# Designing a nanobody against a PemK/MazF family toxin

The surface this nanobody covers is a largely hydrophobic patch where a helix meets neighboring strands, with charged and polar side chains around its rim. It belongs to a PemK/MazF family toxin of a type II toxin-antitoxin system from Alphaproteobacteria.

Target sequence: MTERPAPPLPEPGDLWDYPYLWAWQAERGEEEGRKNRPCAVALAVRKHQGQTEVILLPVTSQQPPAERSCVEVPEIERKRAGLDELIRLWVICDEFNADLPEQSYYFEPHGRLGAFSRSFTKILQSALAKAIRSRRAITINRR

Starting nanobody: QVQLQESGGGLVQAGGSLRLSCAASGNTRSLILMGWYRQAPGKEREFVAAITRGGITWYADSVKGRFTISRDNAKNTVYLQMNSLKPEDTAVYYCASVFGPYWGQGTQVTVSS

Structure prediction before any mutation:
Amino acid sequence: MTERPAPPLPEPGDLWDYPYLWAWQAERGEEEGRKNRPCAVALAVRKHQGQTEVILLPVTSQQPPAERSCVEVPEIERKRAGLDELIRLWVICDEFNADLPEQSYYFEPHGRLGAFSRSFTKILQSALAKAIRSRRAITINRR
Amino acid sequence: QVQLQESGGGLVQAGGSLRLSCAASGNTRSLILMGWYRQAPGKEREFVAAITRGGITWYADSVKGRFTISRDNAKNTVYLQMNSLKPEDTAVYYCASVFGPYWGQGTQVTVSS
Repeated sequence: MTERPAPPLPEPGDLWDYPYLWAWQAERGEEEGRKNRPCAVALAVRKHQGQTEVILLPVTSQQPPAERSCVEVPEIERKRAGLDELIRLWVICDEFNADLPEQSYYFEPHGRLGAFSRSFTKILQSALAKAIRSRRAITINRR
Repeated sequence: QVQLQESGGGLVQAGGSLRLSCAASGNTRSLILMGWYRQAPGKEREFVAAITRGGITWYADSVKGRFTISRDNAKNTVYLQMNSLKPEDTAVYYCASVFGPYWGQGTQVTVSS
């Protein structure tokens, strides 16, 4: 049997058509996303055993509520990434899906939509880190 | 429904080490990103470290190089190894599901000079 080369792994800044599972779906016990949507790869980190973990942030055309952490995608980035240039889009940065592309059926060979610039990718990474850092609990009422 | 229970806090001299544990029970499949936060008296709660199920980590600048977050997914347990402890690390340490609603009740760490 002839060994085929592995498809390219997702890289930071990539956009992939991905069956994103929203946090509210996961809280209801759903285990798979209902349908595909554009997702930005915020991070891709190679582990010791040759596996890669990727962090996927969902893109939405529905303006998020003010309390959510998100970044609006500038028109130039929508154009660069092959997204719809005529509508406003946001990347949600206070939830994500994590996956292992070498073992996942969700990264189809034709699923890559395009990529954001390096500078916009850094903005997404910073927004994710800020959302992680800003999480707090109510300390005087432990309930 | 998820319950988080911290352990491993205590009194330690400056320069010493402690290892905190956070055991999760219940529907733990939703625990993708787990973290540690701390609150010193009179201060706001601040981020310490976070880890994904696959081992990607984030650290506060004040603890980088001294603290290590790790995770045993089979045991549904997250750890915080704290080395080179300073009096400024004195706080109640809380385990949390970073983007979910779950928090532990906290464990006290006191670092004496």

Every structure here is modeled, and every binding outcome is predicted from those models rather than measured. Numbering runs sequentially along each chain, not by an antibody scheme. Residues belong to the binder unless marked as the target's. Each variant is made from, and compared with, the best design so far, called the incumbent.

## 1. Ile32→Lys/Trp58→Ile/Tyr102→Ser

Ile32 in CDR1 rests on target Phe96, Trp58 in CDR2 lies against target Leu43, Ala129 and Ile132, and Tyr102 in CDR3 grazes target Arg135. With these edits, predicted association is strongly disfavored relative to the incumbent. The model finds no reliable placement for the binder, and no single edit can be blamed.

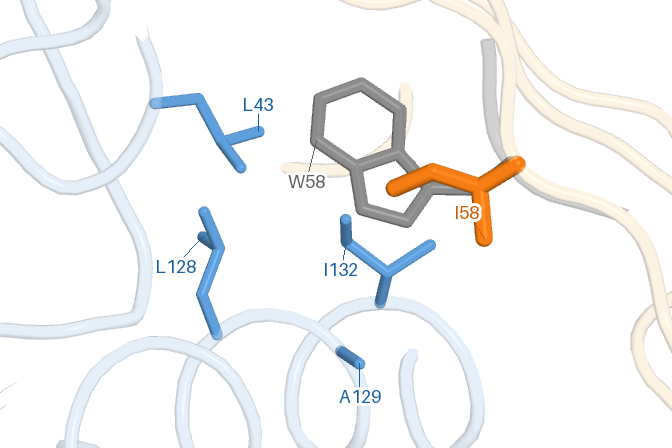
Trp58→Ile near target Leu43, Ala129 and Ile132, with the old side chain gray, the new one orange and target residues blue. Dashes in these pictures mark polar contacts in a single prediction; some don't hold up in repeat predictions, and the text doesn't count them.

## 2. Leu33→Ala/Trp58→Glu/Gly100→Ser

Leu33 in CDR1 touches target Phe96 and Ile132, Trp58 covers the hydrophobic patch, and the backbone of Gly100 in CDR3 hydrogen-bonds to target Arg135. Once these edits are introduced, the modeled interaction weakens sharply. No dependable pose emerges. Trimming one hydrophobic side chain and replacing another with a charge plausibly leaves the patch poorly covered.

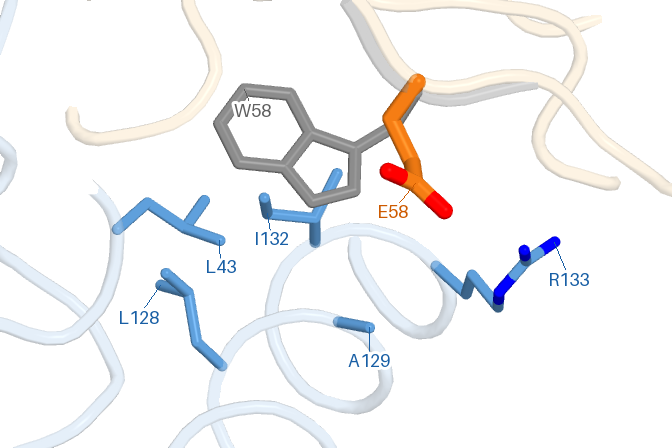
Trp58→Glu, overlaid on the earlier pose, near target Leu43, Ala129 and Ile132.

## 3. Trp58→Ile

Trp58, which spans target Leu43 on a strand and target Ala129 and Ile132 on the helix, now changes alone. Relative to the incumbent, predicted binding deteriorates greatly. Ile58 only brushes target Ile132. Hydrophobicity alone seems insufficient: the broad indole ring probably bridges a gap that a short, branched side chain cannot.

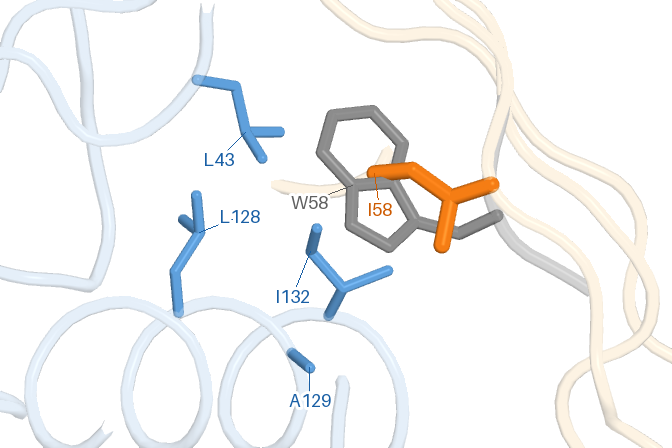
Trp58→Ile beside target Leu43, Leu128, Ala129 and Ile132.

## 4. Ile56→Asn/Val98→Ile/Phe99→Ser

Ile56 in CDR2 contacts target Leu43, Val45, Glu53 and Ile55. In CDR3, Val98 touches target Ile132 and makes a backbone hydrogen bond to target Arg135, while Phe99 nestles among target Asp94, Glu95, Phe96, Leu128, Ala131 and Ile132. This variant's predicted affinity rises above the incumbent's, and all three edits are carried forward.

The binder shifts its pose. Asn56 still meets target Val45 and Ile55, and it hydrogen-bonds to both the backbone and side chain of target Glu53. Ile98 lies against target Ile132 and Arg135, and Ser99 hydrogen-bonds to target Thr139 and the backbone of target Ala137. These polar bonds may outweigh the lost packing, which includes that of Ile32 and Leu33 on target Phe96, but the edits' contributions cannot be separated.

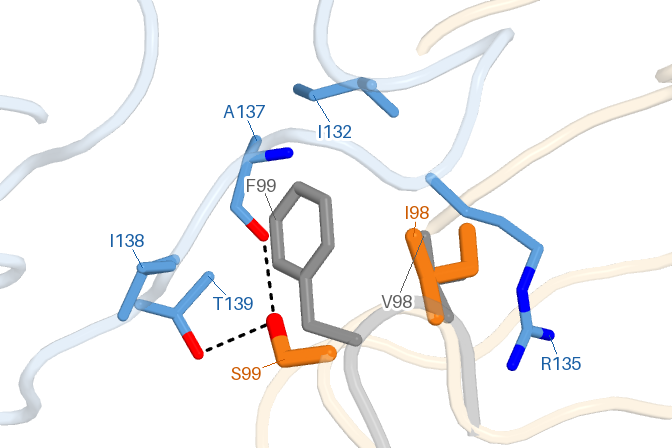
Phe99→Ser and Val98→Ile near target Ile132, Arg135, Ala137 and Thr139, with the old binder overlaid on the new pose.

## 5. Trp58→Phe/Ala96→Tyr/Ser97→Gln

Trp58 still bridges strand and helix. In CDR3, Ala96 lightly touches target Arg135, to which the Ser97 backbone hydrogen-bonds. The expected effect on affinity is severely detrimental. With no trustworthy pose, the cause is uncertain: a smaller ring at 58 and crowding at the base of CDR3 are both possible.

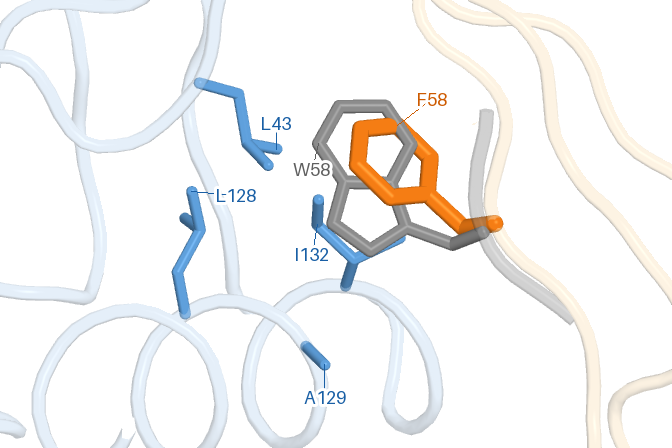
Trp58→Phe, overlaid on the earlier pose, near target Leu43, Ala129 and Ile132.

## 6. Ile32→Lys/Arg53→Asn

Ile32 now rests on target Asn141, and Arg53 in CDR2 skims target Lys47 and Glu53. The computed outcome is a gain in binding, and both edits join the incumbent.

Lys32 lies against target Thr139, Asn53 hydrogen-bonds to target Asn141, and Thr52 gains contact with target Phe96. Target Arg133 loses its hydrogen bond to the binder's Tyr59 backbone, but is also no longer near the like charge of the binder's Lys64. The new contacts or reduced repulsion could explain the gain, though neither edit is tested alone.

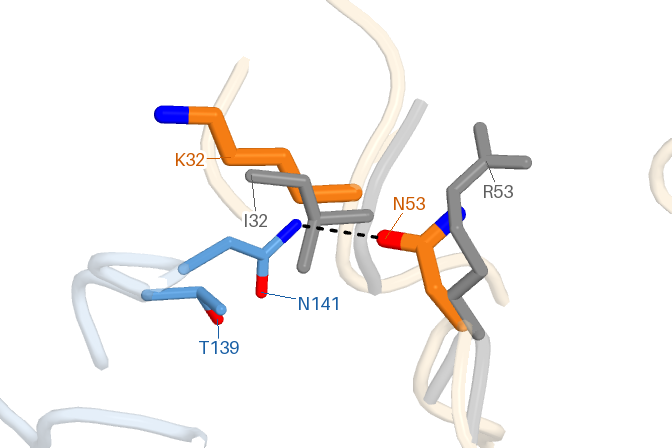
Arg53→Asn and Ile32→Lys beside target Thr139 and Asn141.

## 7. Ala50→Ile/Asn56→Ser/Pro101→Glu

Ala50 in CDR2 grazes target Ile132, Asn56 hydrogen-bonds to target Glu53, and Pro101 in CDR3 just reaches target Arg135. For the binder carrying these edits, modeled association is heavily disfavored relative to the incumbent. Its placement is unresolved. Serine may be too short to keep asparagine's bonds, although the other edits could matter as much.

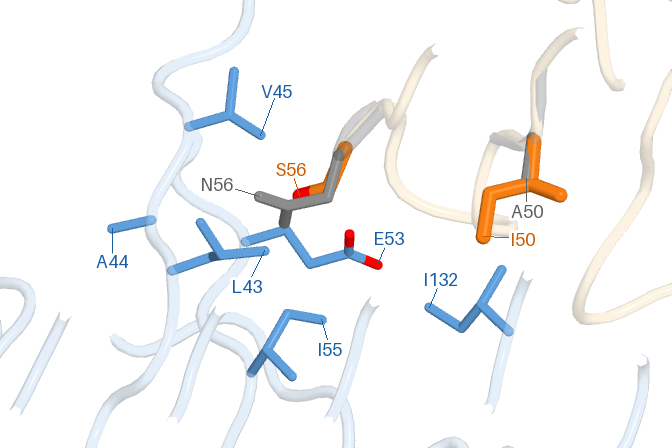
Asn56→Ser and Ala50→Ile, overlaid on the earlier pose, near target Val45, Glu53, Ile55 and Ile132.

## 8. Gly54→Asn/Gly100→Leu

Both glycines make backbone hydrogen bonds, Gly54 in CDR2 to target Glu53 and Gly100 to target Arg135. Once they are replaced, the predicted interaction weakens greatly, and no convincing pose remains. Glycine fits tight spaces and unusual backbone angles, so either new side chain might distort its loop.

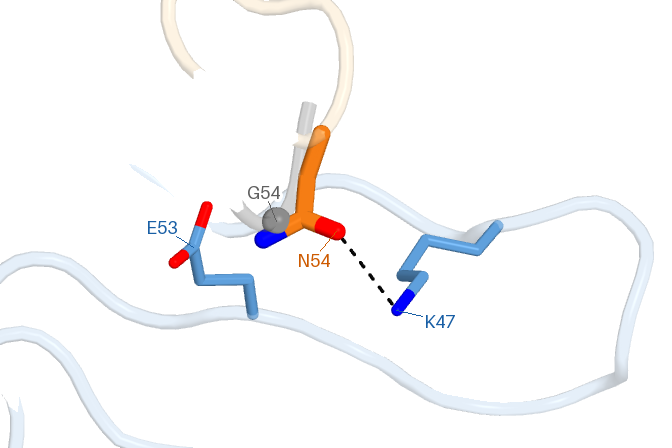
Gly54→Asn beside target Lys47 and Glu53.

## 9. Asn53→Leu/Gly55→Asn

Asn53 hydrogen-bonds to target Asn141, while Gly55 in CDR2 brushes target Val45 and Glu53. Predicted binding is essentially unchanged, and the incumbent stays. Both new side chains make only glancing contacts, and Leu33 trades target Ile132 for target Phe96. The bond to target Asn141 therefore appears dispensable, unless these other changes compensate for it.

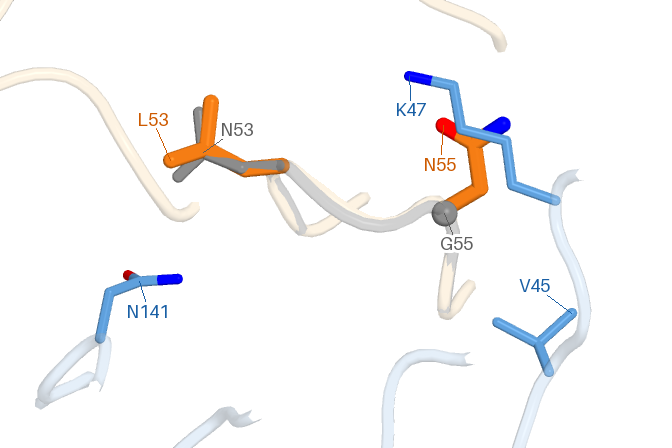
Asn53→Leu and Gly55→Asn near target Val45, Lys47 and Asn141.

## 10. Leu33→Ala/Asn53→Arg/Gly100→Ser

Leu33 sits against target Ile132, Asn53 bonds to target Asn141, and the Gly100 backbone bonds to target Arg135. This variant's computed affinity sinks far below the incumbent's. The model cannot place it reliably. Variant 2 shares Leu33→Ala/Gly100→Ser, which casts suspicion on that pair without isolating either edit.

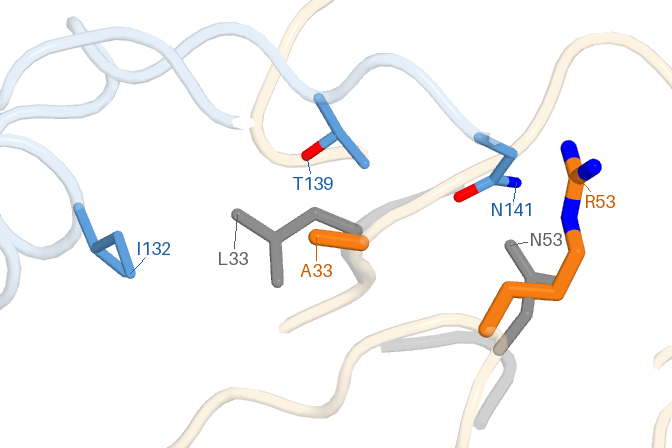
Asn53→Arg and Leu33→Ala, overlaid on the earlier pose, near target Ile132, Thr139 and Asn141.

## 11. Asn56→Asp

Asn56 lies against target Val45 and Ile55 while hydrogen-bonding to target Glu53. The predicted effect on affinity is strongly detrimental, and no settled pose is found. Aspartate has nearly the same shape as asparagine, so chemistry is the likely cause: it lacks the amide hydrogen-bond donor and would put a negative charge beside the target's glutamate.

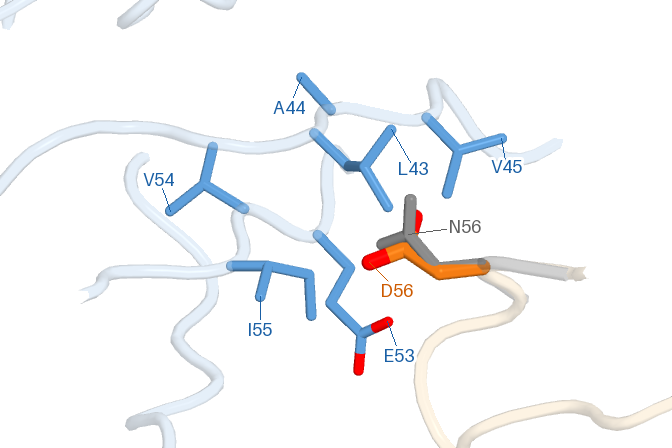
Asn56→Asp, overlaid on the earlier pose, near target Val45, Glu53 and Ile55.

## 12. Asn53→Tyr/Gly54→Gln/Ser99→Ile

Asn53 hydrogen-bonds to target Asn141, the Gly54 backbone to target Glu53, and Ser99 to the backbone of target Ala137. The modeled outcome is a large loss of binding. No credible pose shows why, but each edit adds bulk at a hydrogen-bonding position. As in variant 8, Gly54 is among the residues replaced.

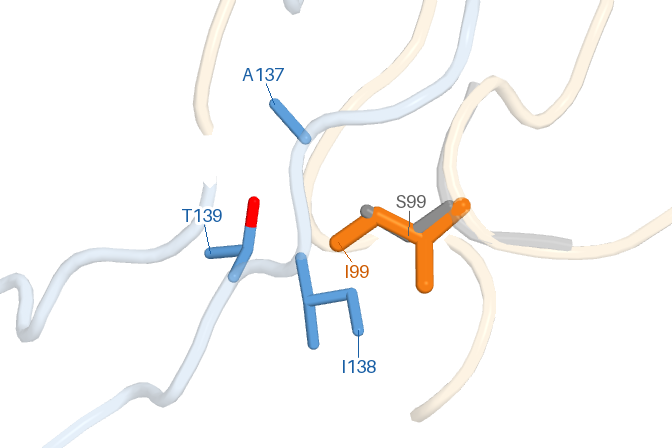
Ser99→Ile, overlaid on the earlier pose, near target Ala137, Ile138 and Thr139.

## 13. Gly100→Pro

Gly100 meets target Arg135 through a backbone hydrogen bond. For the binder carrying proline here, predicted association is favored over the incumbent, and the edit is kept.

Pro100 makes no lasting contact with the target. Ser99 gives up its bond to target Ala137 and settles against target Ile138, while Lys32 reaches target Asn141. The benefit is probably indirect. Proline's ring may hold CDR3 in a suitable shape, a restraint that the serine and leucine tried here would not provide.

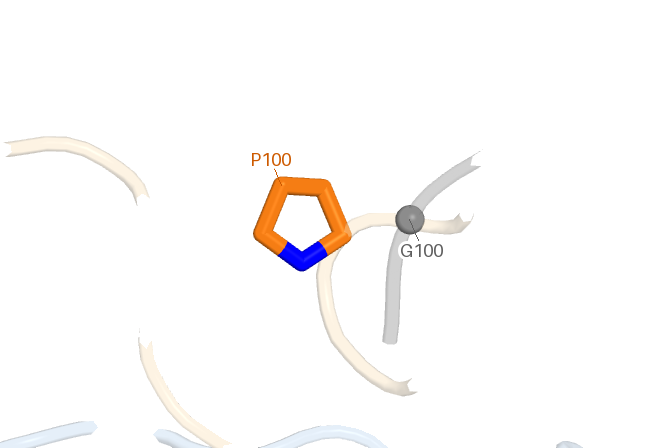
Gly100→Pro, with no target residue close enough to be drawn.

## 14. Thr52→Tyr

Thr52 in CDR2 hydrogen-bonds to target Glu53 and touches target Phe96. Once tyrosine is introduced, the computed interaction weakens sharply.

Tyr52 contacts target Glu53, Phe96, Ala98 and Thr139 and hydrogen-bonds to target Asn141. However, the hydrogen bond to target Glu53 disappears, Lys32 leaves target Thr139 and Asn141, and framework Phe47 leaves target Ile132. The large ring seems to win its contacts by displacing more useful ones.

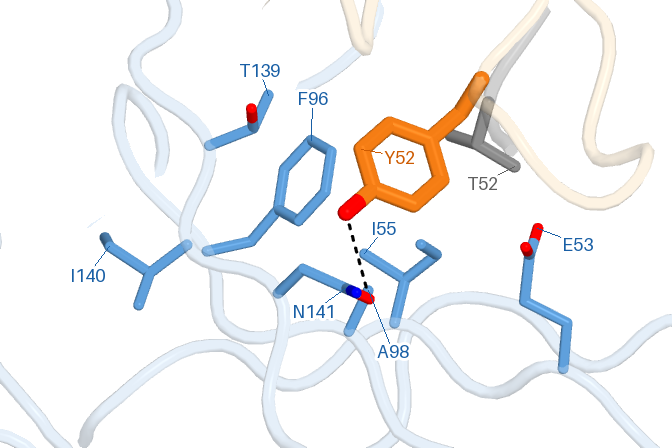
Thr52→Tyr among target Glu53, Phe96, Ala98, Thr139 and Asn141.

## 15. Gly55→Tyr/Ile98→Glu

Gly55 skims target Val45, Lys47 and Glu53, and Ile98 lies along target Arg135. This variant's expected affinity falls far below the incumbent's.

Tyr55 rests on target Lys47, and Glu98 forms a salt bridge with target Arg135. Yet framework Tyr37 loses its hydrogen bonds to the backbone of target Ile132 and Arg133, and Ser99 leaves target Ile138. The salt bridge apparently does not repay these losses, which either edit could cause.

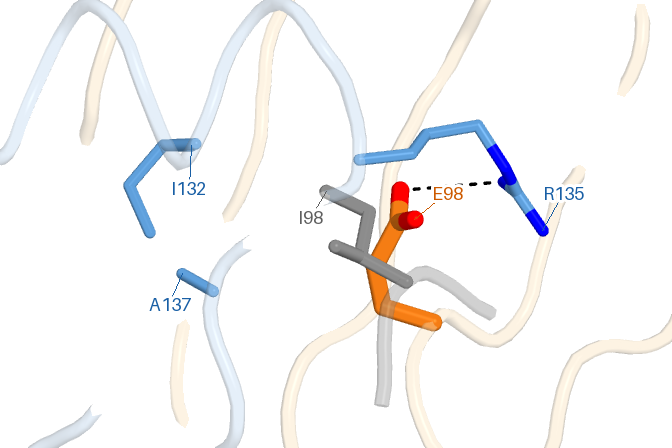
Ile98→Glu near target Ile132, Arg135 and Ala137.

## What this target wants from a binder

The best design is variant 13, carrying Ile32→Lys/Arg53→Asn/Ile56→Asn/Val98→Ile/Phe99→Ser/Gly100→Pro. It is predicted to bind far better than the starting nanobody, and its interface is modeled with confidence.

Final nanobody: QVQLQESGGGLVQAGGSLRLSCAASGNTRSLKLMGWYRQAPGKEREFVAAITNGGNTWYADSVKGRFTISRDNAKNTVYLQMNSLKPEDTAVYYCASISPPYWGQGTQVTVSS

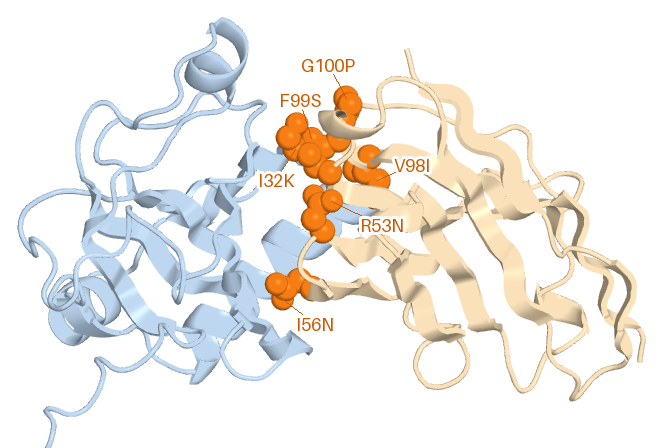
The final complex, with the target pale blue, the binder pale orange and side chains that differ from the start as orange spheres.

The predictions favor a hydrophobic center flanked by neutral hydrogen-bonding groups. At the center, position 58 suits tryptophan, which spans target Leu43, Ala129 and Ile132, with Leu33 and Phe47 also covering target Ile132. Around target Glu53, the favored set is a small hydroxyl side chain at 52, a neutral amide at 56 and, less certainly, glycine at 54.

In CDR3, the predictions favor proline at 100. They also favor hydrophobic Ile98 along target Arg135 and small, polar Ser99 beside target Ile138 and Thr139, although those two arrive together with Asn56. Framework Tyr37 bonds to the backbone of the target helix. Lys32 and Asn53 help as a pair near target Thr139 and Asn141, with some apparent latitude at 53.

The clearest things to avoid are a short aliphatic side chain at 58, a negative charge at 56 and a bulky ring at 52. Shrinking Leu33 and replacing Gly54 are also suspect, though tested only alongside other edits. In these models, an added contact is no guarantee of a gain when established ones are lost to make it.